# Side-chain edits in a nanobody designed against a Methylobacterium DUF29 protein

The starting design is a 119-residue nanobody (VHH) that sits against a largely helical surface of a DUF29 domain-containing protein from Methylobacterium. None of the binders described here has been made or assayed; all structures and effects on binding are predictions.

Target sequence: MVEPAPGTPAALVRRLLANLLKAALTADDRHSLAWRQEARRIRSQLMANPSALERLKIDGLWWLAIGDAEAPELRAEEKMIEWGQPKICPITIAEISASDFDVDRAVQHLRETAATG

Starting design: QWQLVESGGGLVQAGGSLRLSCTASGFPYRIAGTGWYRQTAGNEREWVAFISSGGSTHYADSVKGRFTISRDNAKNTVYLQMNSLKPEDTAVYYCAAFEFTRDGNDWYWGQGTPVTVSS

Folding the sequences together gives this model.
């Protein structure tokens, strides 16, 4: 079978958030750029059907994405996982679907959130 | 049809401990994680803790170091161990399961279990 088909919108938003978090929490510019590139690809895939995002509960996806982003290699590299996690996802579904959504700005927003923790 | 059943609430003196349980009865479609929330009269529900099916745990700042969330997969049960209880922990405690559905995701709520912490 060819590479698995794109997942459901919920799975894609979970992956998007996880890639944004990894990009924000690493000091390794090569990894950050790779994760930003993957985030852009996933967001482009979501925008093929943006109405499917409107019913998603992002707060649950946020907790799952945090768990995904706490990979052992990231913890060993930077120890940025011990950050002040916001209790509400700092990115909304509306922001993800907005025409002006920008991955680099989203990563910077997450970095600023992590720095205050 | 499946449902969440909370238990373990009650009256306890400040400084004491309680252990809340949340059991999923039936066969839920897909639970990706379970959280605990609490609510006092006239206020919105406040998130307390979350444990993912993968085992990651997260806590609100107000309970870190005092509360521990855990899961027993064999019993399909999530626990909230509450230690060093304070009067401000008085609330109705709800467990909530985050479930992936065929077309998306949603939160499913238990009925709640009241906890009163007296001074």
């Amino acid at each position: 079978m060819v590479e698995p088909a794109p997942g459901t919108p919920a799975a894609l938003v979970r992956r998007l958030l996880a890639n944004l978090l990894k990009a924000a929490l690493t000091a390794d510019d090569r990894h950050s750029l790779a994760w930003r590139q993957e985030a852009r690809r996933i967001r482009s895939q979501l925008m093929a059907n943006p109405s499917a995002l409107e019913r998603l509960k992002i707060d649950g996806l946020w907790w799952l994405a945090i768990g995904d982003a706490e990979a052992p290699e990231l913890r060993a590299e930077e120890k940025m996982i011990e950050w002040g996690q916001p209790k509400i996802c700092p990115i909304t579904i509306a922001e993800i679907s907005a025409s002006d959504f920008d991955v680099d700005r989203a990563v910077q927003h997450l970095r600023e959130t992590a720095a205050t923790g | 049809q499946w449902q969440l059943v909370e238990s373990g609430g009650g009256l306890v003196q400040a400084g004491g401990s309680l252990r809340l349980s949340c059991t999923a009865s039936g066969f839920p479609y897909r639970i990706a994680g379970t959280g605990w929330y609490r609510q006092t009269a006239g206020n919105e529900r406040e998130w307390v803790a979350f444990i993912s099916s993968g085992g990651s745990t997260h806590y609100a700042d107000s309970v870190k170091g005092r509360f521990t969330i855990s899961r027993d997969n064999a019993k399909n049960t999530v626990y909230l161990q509450m230690n060093s209880l304070k009067p401000e922990d008085t609330a109705v405690y709800y467990c909530a399961a985050f479930e992936f559905t065929r077309d998306g995701n949603d939160w499913y709520w238990g009925q709640g279990t009241p906890v009163t912490v007296s001074s």

Residues are numbered sequentially along each chain, without an antibody numbering scheme. The nanobody gathers around the target helix bearing Trp63 and Leu64. Ala32 of CDR1 touches target Leu64, while in CDR2, Phe50 lies against target Trp63 and Leu64, and His58 against Trp63 and Ile66. Framework residue Trp47 meets target Trp63 and Lys87. CDR3 extends the footprint through Phe98, Phe100, Asn105 and Trp107, covering more of this helix, the preceding loop and target Ala10.

Each mutant carries one edit and is compared with the working design, meaning the best design so far, which at first is the starting design.

## F50Y

The F50Y mutant, built from the working design, is predicted to be the weaker binder. Binder Phe50 rests on target Trp63 and Leu64, whereas the tyrosine mutant cannot be placed reliably on the target. Tyrosine keeps the ring but adds a hydroxyl, which may be costly to bury against these largely nonpolar side chains. Phe50 stays.

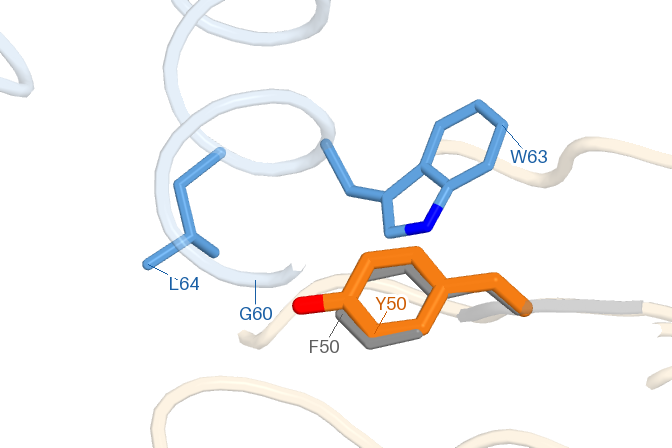
F50Y is laid onto the working design's pose beside target Gly60, Trp63 and Leu64, with the old side chain in gray, the new one in orange and target residues in blue. The close-ups each come from a single predicted structure, whose polar contacts are dashed; a bond that most other predictions lack is treated as absent in the text.

## N105E

It seems from the prediction that N105E, placed in the working design, is highly unfavorable to binding. Binder Asn105 lies against target Leu56 and Lys57 and hydrogen-bonds to the Lys57 backbone; the mutant has no dependable bound arrangement. Glutamate is longer, charged and unable to donate a side-chain hydrogen bond, and the nearby lysine apparently does not compensate. The edit is dropped.

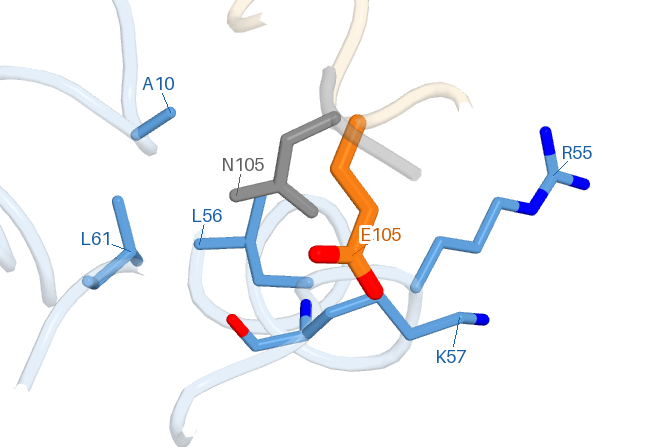
N105E is overlaid on the working design's pose, with target Ala10, Arg55, Leu56, Lys57 and Leu61.

## F50L

For F50L, predicted binding deteriorates sharply relative to the working design, which is kept. The mutant's position is too uncertain to show what replaces the phenyl ring's contacts with target Trp63 and Leu64. Leucine is nonpolar but smaller and not flat, so hydrophobicity alone appears insufficient here.

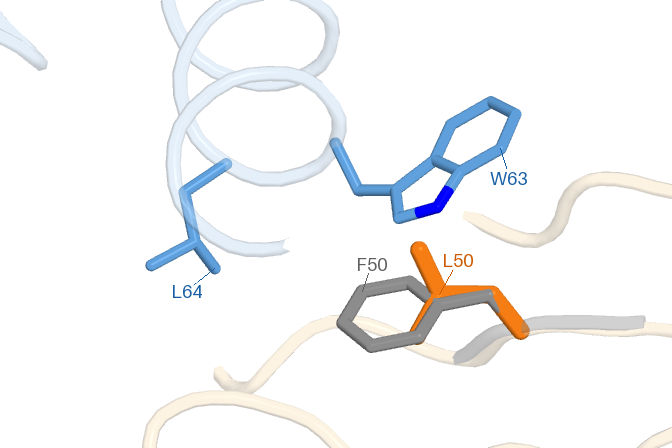
F50L is superimposed on the working design's pose next to target Trp63 and Leu64.

## H58R

As for H58R, the nanobody is expected to end up binding worse. Binder His58 sits against target Trp63 and Ile66, and no trustworthy placement emerges with arginine. A long, positively charged side chain plausibly suits this nonpolar patch less well than a compact ring. The edit is not kept.

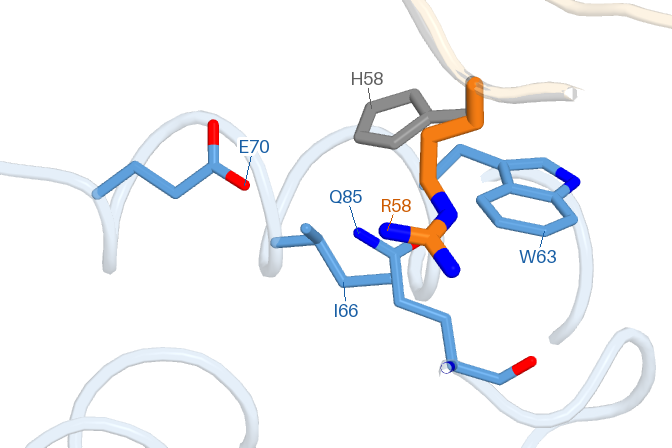
H58R is laid onto the working design's pose among target Trp63, Ile66, Glu70 and Gln85.

## F50W

With F50W, computed binding falls far below that of the working design. Where binder Phe50 fits against target Trp63 and Leu64, tryptophan leaves the complex poorly defined. Its larger double ring may not fit the available space, despite being aromatic. Phenylalanine remains.

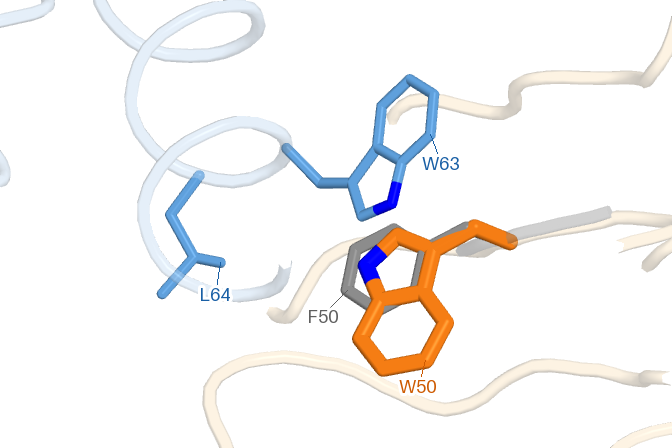
F50W is shown on the working design's pose with target Trp63 and Leu64.

## N105T

Made from the working design, the N105T mutant is predicted to be a much weaker binder and is set aside. Its contacts cannot be assigned with confidence. Threonine is neutral and polar like asparagine, but it branches close to the main chain and may lack the reach to preserve the hydrogen bond to the backbone of target Lys57.

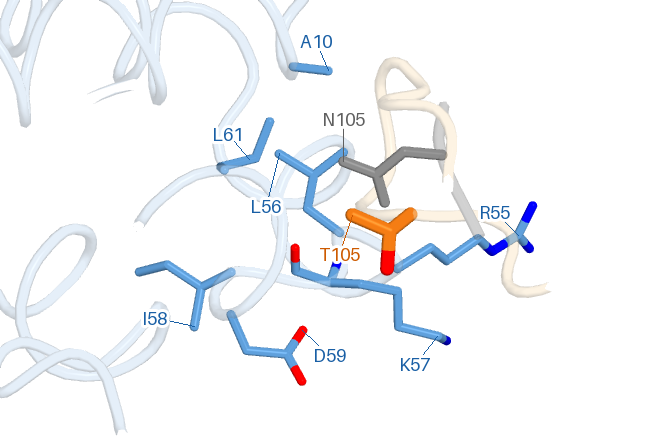
N105T is overlaid on the working design's pose near target Ala10, Arg55 through Asp59, and Leu61.

## F50V

In the working design, F50V appears strongly unfavorable to modelled binding. No convincing complex results, so the explanation rests on chemistry: valine is probably too short to span target Trp63 and Leu64 as the phenyl ring does. The edit is discarded.

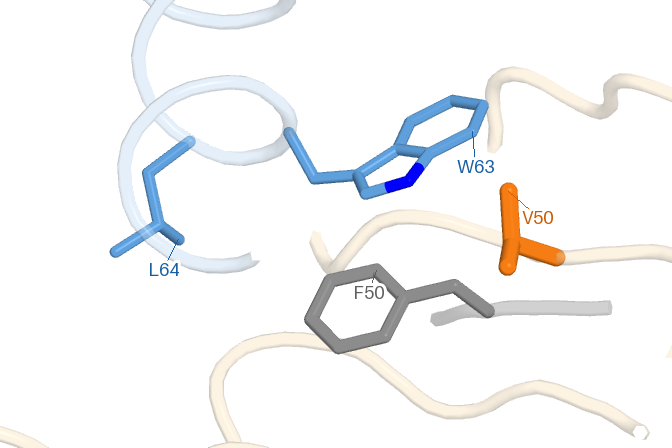
F50V is shown beside target Trp63 and Leu64.

## S56T

For S56T, predicted binding persists essentially unchanged. Binder Ser56, in CDR2, only grazes target Gly67, and threonine does the same. The added methyl group seems to find little to engage at this edge of the interface, and the working design keeps serine.

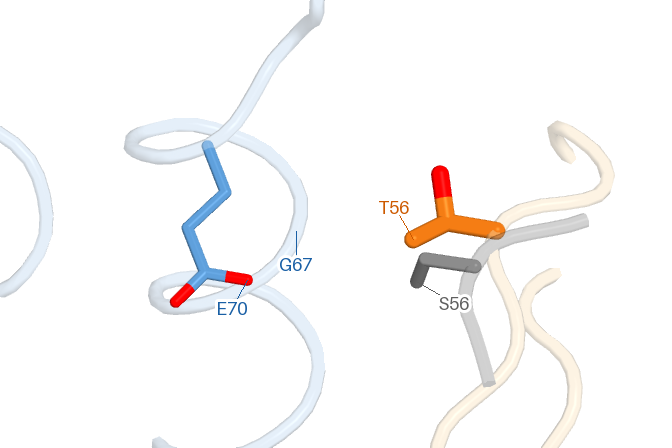
S56T is shown with target Gly67 and Glu70.

## F50I

As for F50I, the nanobody is predicted to bind far worse, and the edit is left behind. The mutant has no well-defined position on the target. Isoleucine is larger than valine, yet its branched shape presumably still cannot reproduce the flat face that binder Phe50 offers target Trp63 and Leu64.

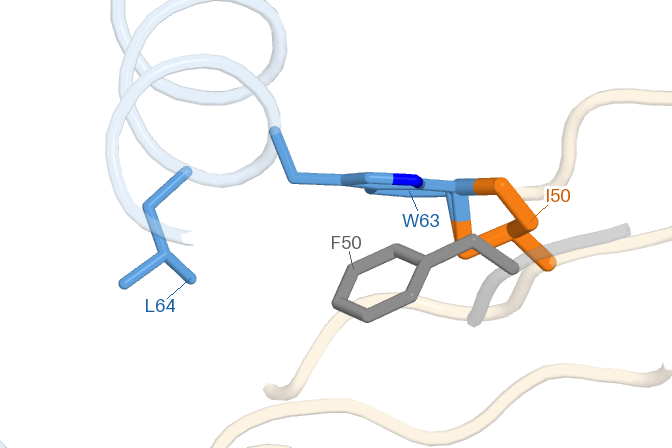
F50I is seen next to target Trp63 and Leu64.

## F98L

With F98L, computed binding deteriorates against the working design. Binder Phe98 covers target Gly60, Leu61 and Leu64; the leucine mutant's contacts remain uncertain. Because glycine has no side chain, it leaves a shallow spot on a helix that a flat ring may fill better than leucine can. Phe98 is retained.

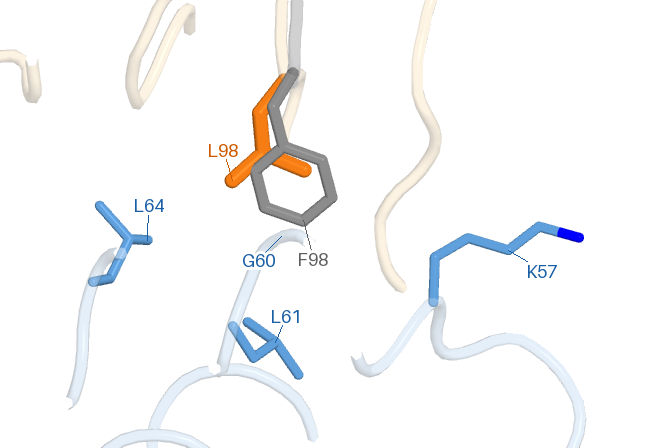
F98L is shown among target Lys57, Gly60, Leu61 and Leu64.

## W107N

The W107N mutant is predicted to be a far weaker binder than the working design. Binder Trp107 lies across target Lys57, Asp59 and Gly60 and hydrogen-bonds to Asp59, while the mutant cannot be positioned reliably. Asparagine can also donate a hydrogen bond, but it probably lacks both the reach and the broad surface of the indole ring. Trp107 stays.

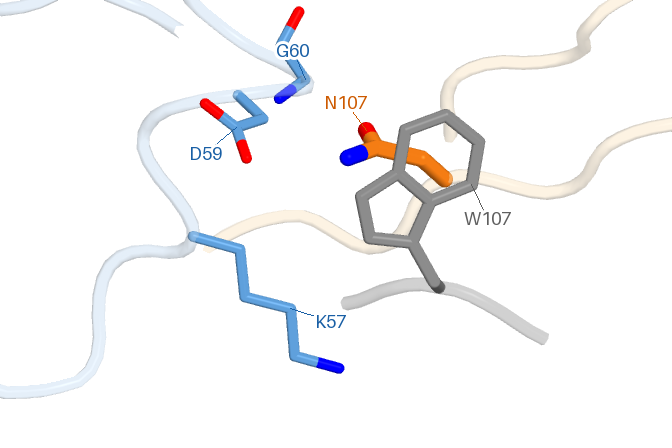
W107N is shown with target Lys57, Asp59 and Gly60.

## A32E

It seems that A32E, placed in the working design, is favorable to predicted binding. Binder Ala32 simply touches target Leu64, whereas the longer glutamate forms a salt bridge with target Arg14. Elsewhere, binder His58 gains a hydrogen bond to the backbone of target Trp63, and binder Phe100 and Asn105 pick up contacts with target Ala11 and Ala10, respectively. The charge pair likely drives the gain, perhaps also helping the other loops settle. The A32E mutant becomes the working design.

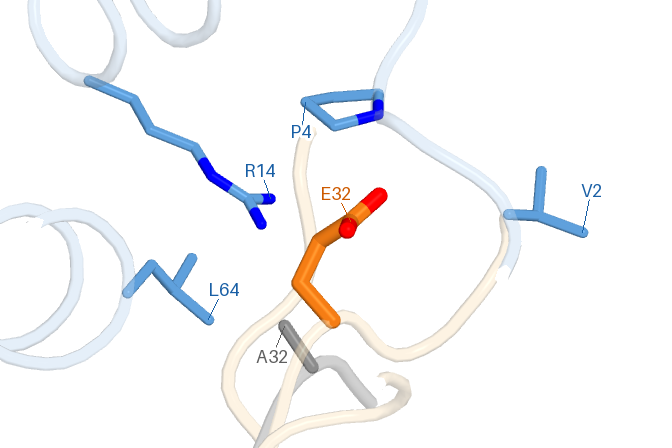
A32E is shown with target Val2, Pro4, Arg14 and Leu64.

## N105L

For N105L, modelled binding deteriorates greatly relative to the new working design. Binder Asn105 now contacts target Ala10 as well as Leu56 and Lys57, but the leucine mutant yields no credible placement. Leucine is similar in size and has no polar group, which suggests that the amide's hydrogen bond to the Lys57 backbone matters more than filling space. Asparagine is kept.

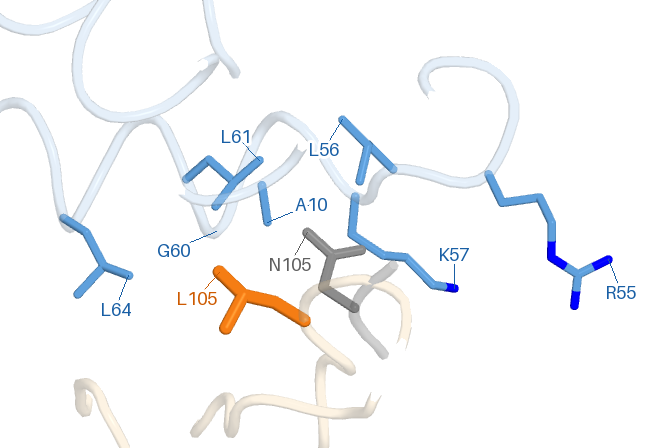
N105L is shown among target Ala10, Arg55, Leu56, Lys57, Gly60, Leu61 and Leu64.

## G104D

As for G104D, the nanobody is expected to bind about as well as before. Binder Gly104, in CDR3, only brushes target Ala10 and Leu56, while aspartate lies against target Arg55 and forms a salt bridge with it. Binder Phe98 gains contact with target Lys57, but binder Phe100 loses contact with target Pro4. That loss, or the cost of stripping water from the charges, may offset the new bridge. The edit is not carried forward.

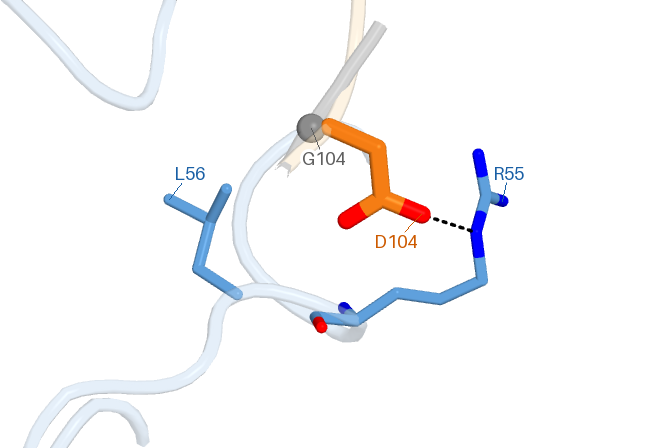
G104D is shown beside target Arg55 and Leu56.

## H58L

With H58L, predicted binding improves over the working design. Leucine keeps the histidine's contacts with target Trp63 and Ile66 but gives up its hydrogen bond to the Trp63 backbone, and binder Phe98 gains contact with target Lys57. Together with the arginine result, this suggests that the patch rewards nonpolar packing more than polar interactions. The working design now carries A32E/H58L.

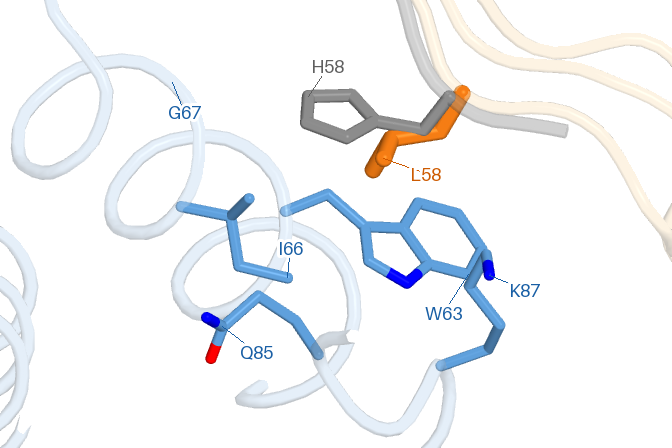
H58L is shown with target Trp63, Ile66, Gly67, Gln85 and Lys87.

## P28T

The P28T mutant is computed to be neither a stronger nor a weaker binder than the working design. In this comparison, neither proline nor threonine at this CDR1 position holds a consistent contact with the target. Binder Lys64 comes near the like-charged target Lys87, with no evident net penalty. Pro28 remains.

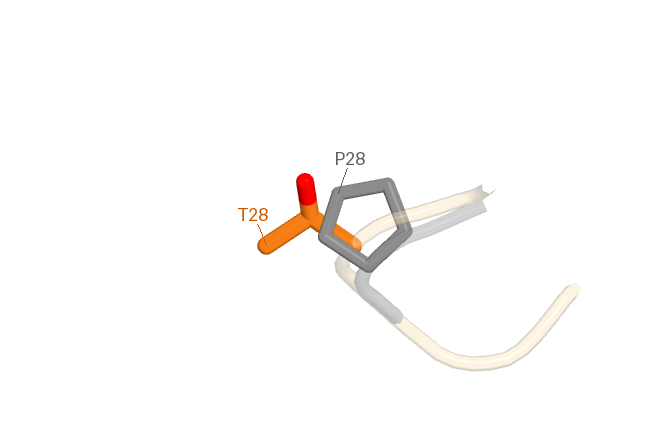
P28T is shown with no target residue close enough to be drawn.

## F100W

Placed in the working design, F100W appears very unfavorable to predicted binding. Binder Phe100 nestles between target Ala10, Ala11 and Arg14 on one helix and Leu61 and Leu64 on another; with tryptophan, no reliable complex emerges. The space between the helices may be too tight for the larger ring. The edit is dropped.

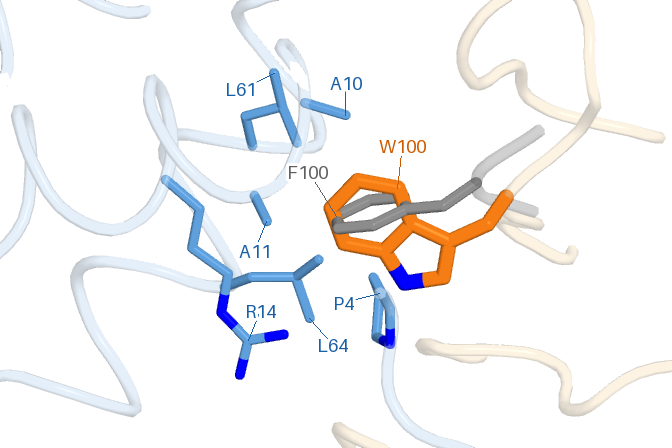
F100W is shown among target Pro4, Ala10, Ala11, Arg14, Leu61 and Leu64.

## E99Y

For E99Y, modelled binding improves relative to the working design. Neither glutamate nor tyrosine at this CDR3 position touches the target consistently, and neighboring binder Phe98 loses its contact with target Lys57, so the contacts do not explain the gain. An indirect effect on the loop's shape or charge is possible. The edit joins the working design.

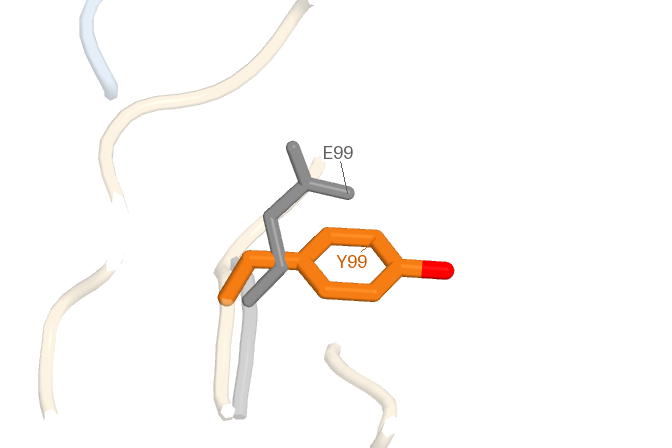
E99Y is shown without target residues, none being near enough to draw.

## F50T

As for F50T, the nanobody is predicted to end up binding far worse. Threonine keeps the phenylalanine's contact with target Trp63 but loses Leu64. Binder Asn105 gains contact with target Leu61, while binder Trp107 loses both its packing and its hydrogen bond with target Asp59. A small polar residue here therefore seems to disturb the fit well beyond its own site. Phe50 is retained.

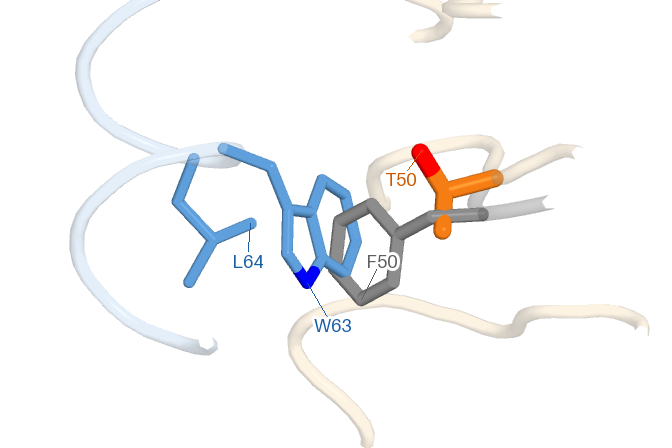
F50T is shown beside target Trp63 and Leu64.

## A32E/H58L/E99Y

The best design in the series carries A32E/H58L/E99Y and is predicted to bind far better than the starting design, with a confidently modelled interface.

Final design: QWQLVESGGGLVQAGGSLRLSCTASGFPYRIEGTGWYRQTAGNEREWVAFISSGGSTLYADSVKGRFTISRDNAKNTVYLQMNSLKPEDTAVYYCAAFYFTRDGNDWYWGQGTPVTVSS

In this complex, binder Glu32 pairs with target Arg14 while also touching Leu64. Binder Tyr37, Trp47, Phe50, Leu58 and Trp107 surround target Trp63, and binder Phe100 reaches target Pro4 as well as the two helices. This model also shows a hydrogen bond between the backbones of binder Pro28 and target Val2, although that contact is not a steady feature of the earlier comparison.

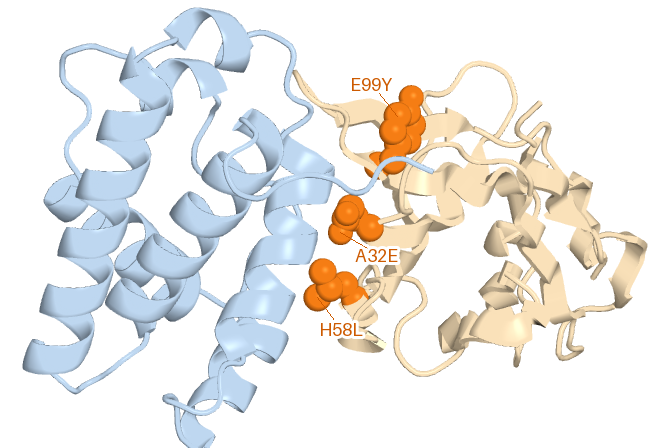
The whole final complex is shown with the target in pale blue, the binder in pale orange and the side chains that differ from the start as orange spheres.

## What the target wants from a binder

The predictions favor a closely fitted, mostly aromatic surface over target Gly60, Leu61, Trp63 and Leu64, built on phenylalanines at binder positions 50, 98 and 100. At position 50, tyrosine is the least damaging replacement, while aliphatic residues, threonine and tryptophan all cost much more. Leucine at 98 and tryptophan at 100 are likewise disfavored. At binder position 58, facing target Trp63 and Ile66, leucine is preferred to histidine, and arginine is best avoided.

Around this core, the predictions favor well-placed polar groups on the binder: Glu32 for target Arg14, Asn105 for the backbone of target Lys57, and Trp107 for both packing and a hydrogen bond at target Asp59. Replacing Asn105 with glutamate, threonine or leucine, or shrinking Trp107 to asparagine, carries a large predicted penalty. Tyrosine is favored over glutamate at binder position 99 for reasons that remain unclear. The edits tried at binder positions 28, 56 and 104 make little difference to expected binding, even where one adds a salt bridge.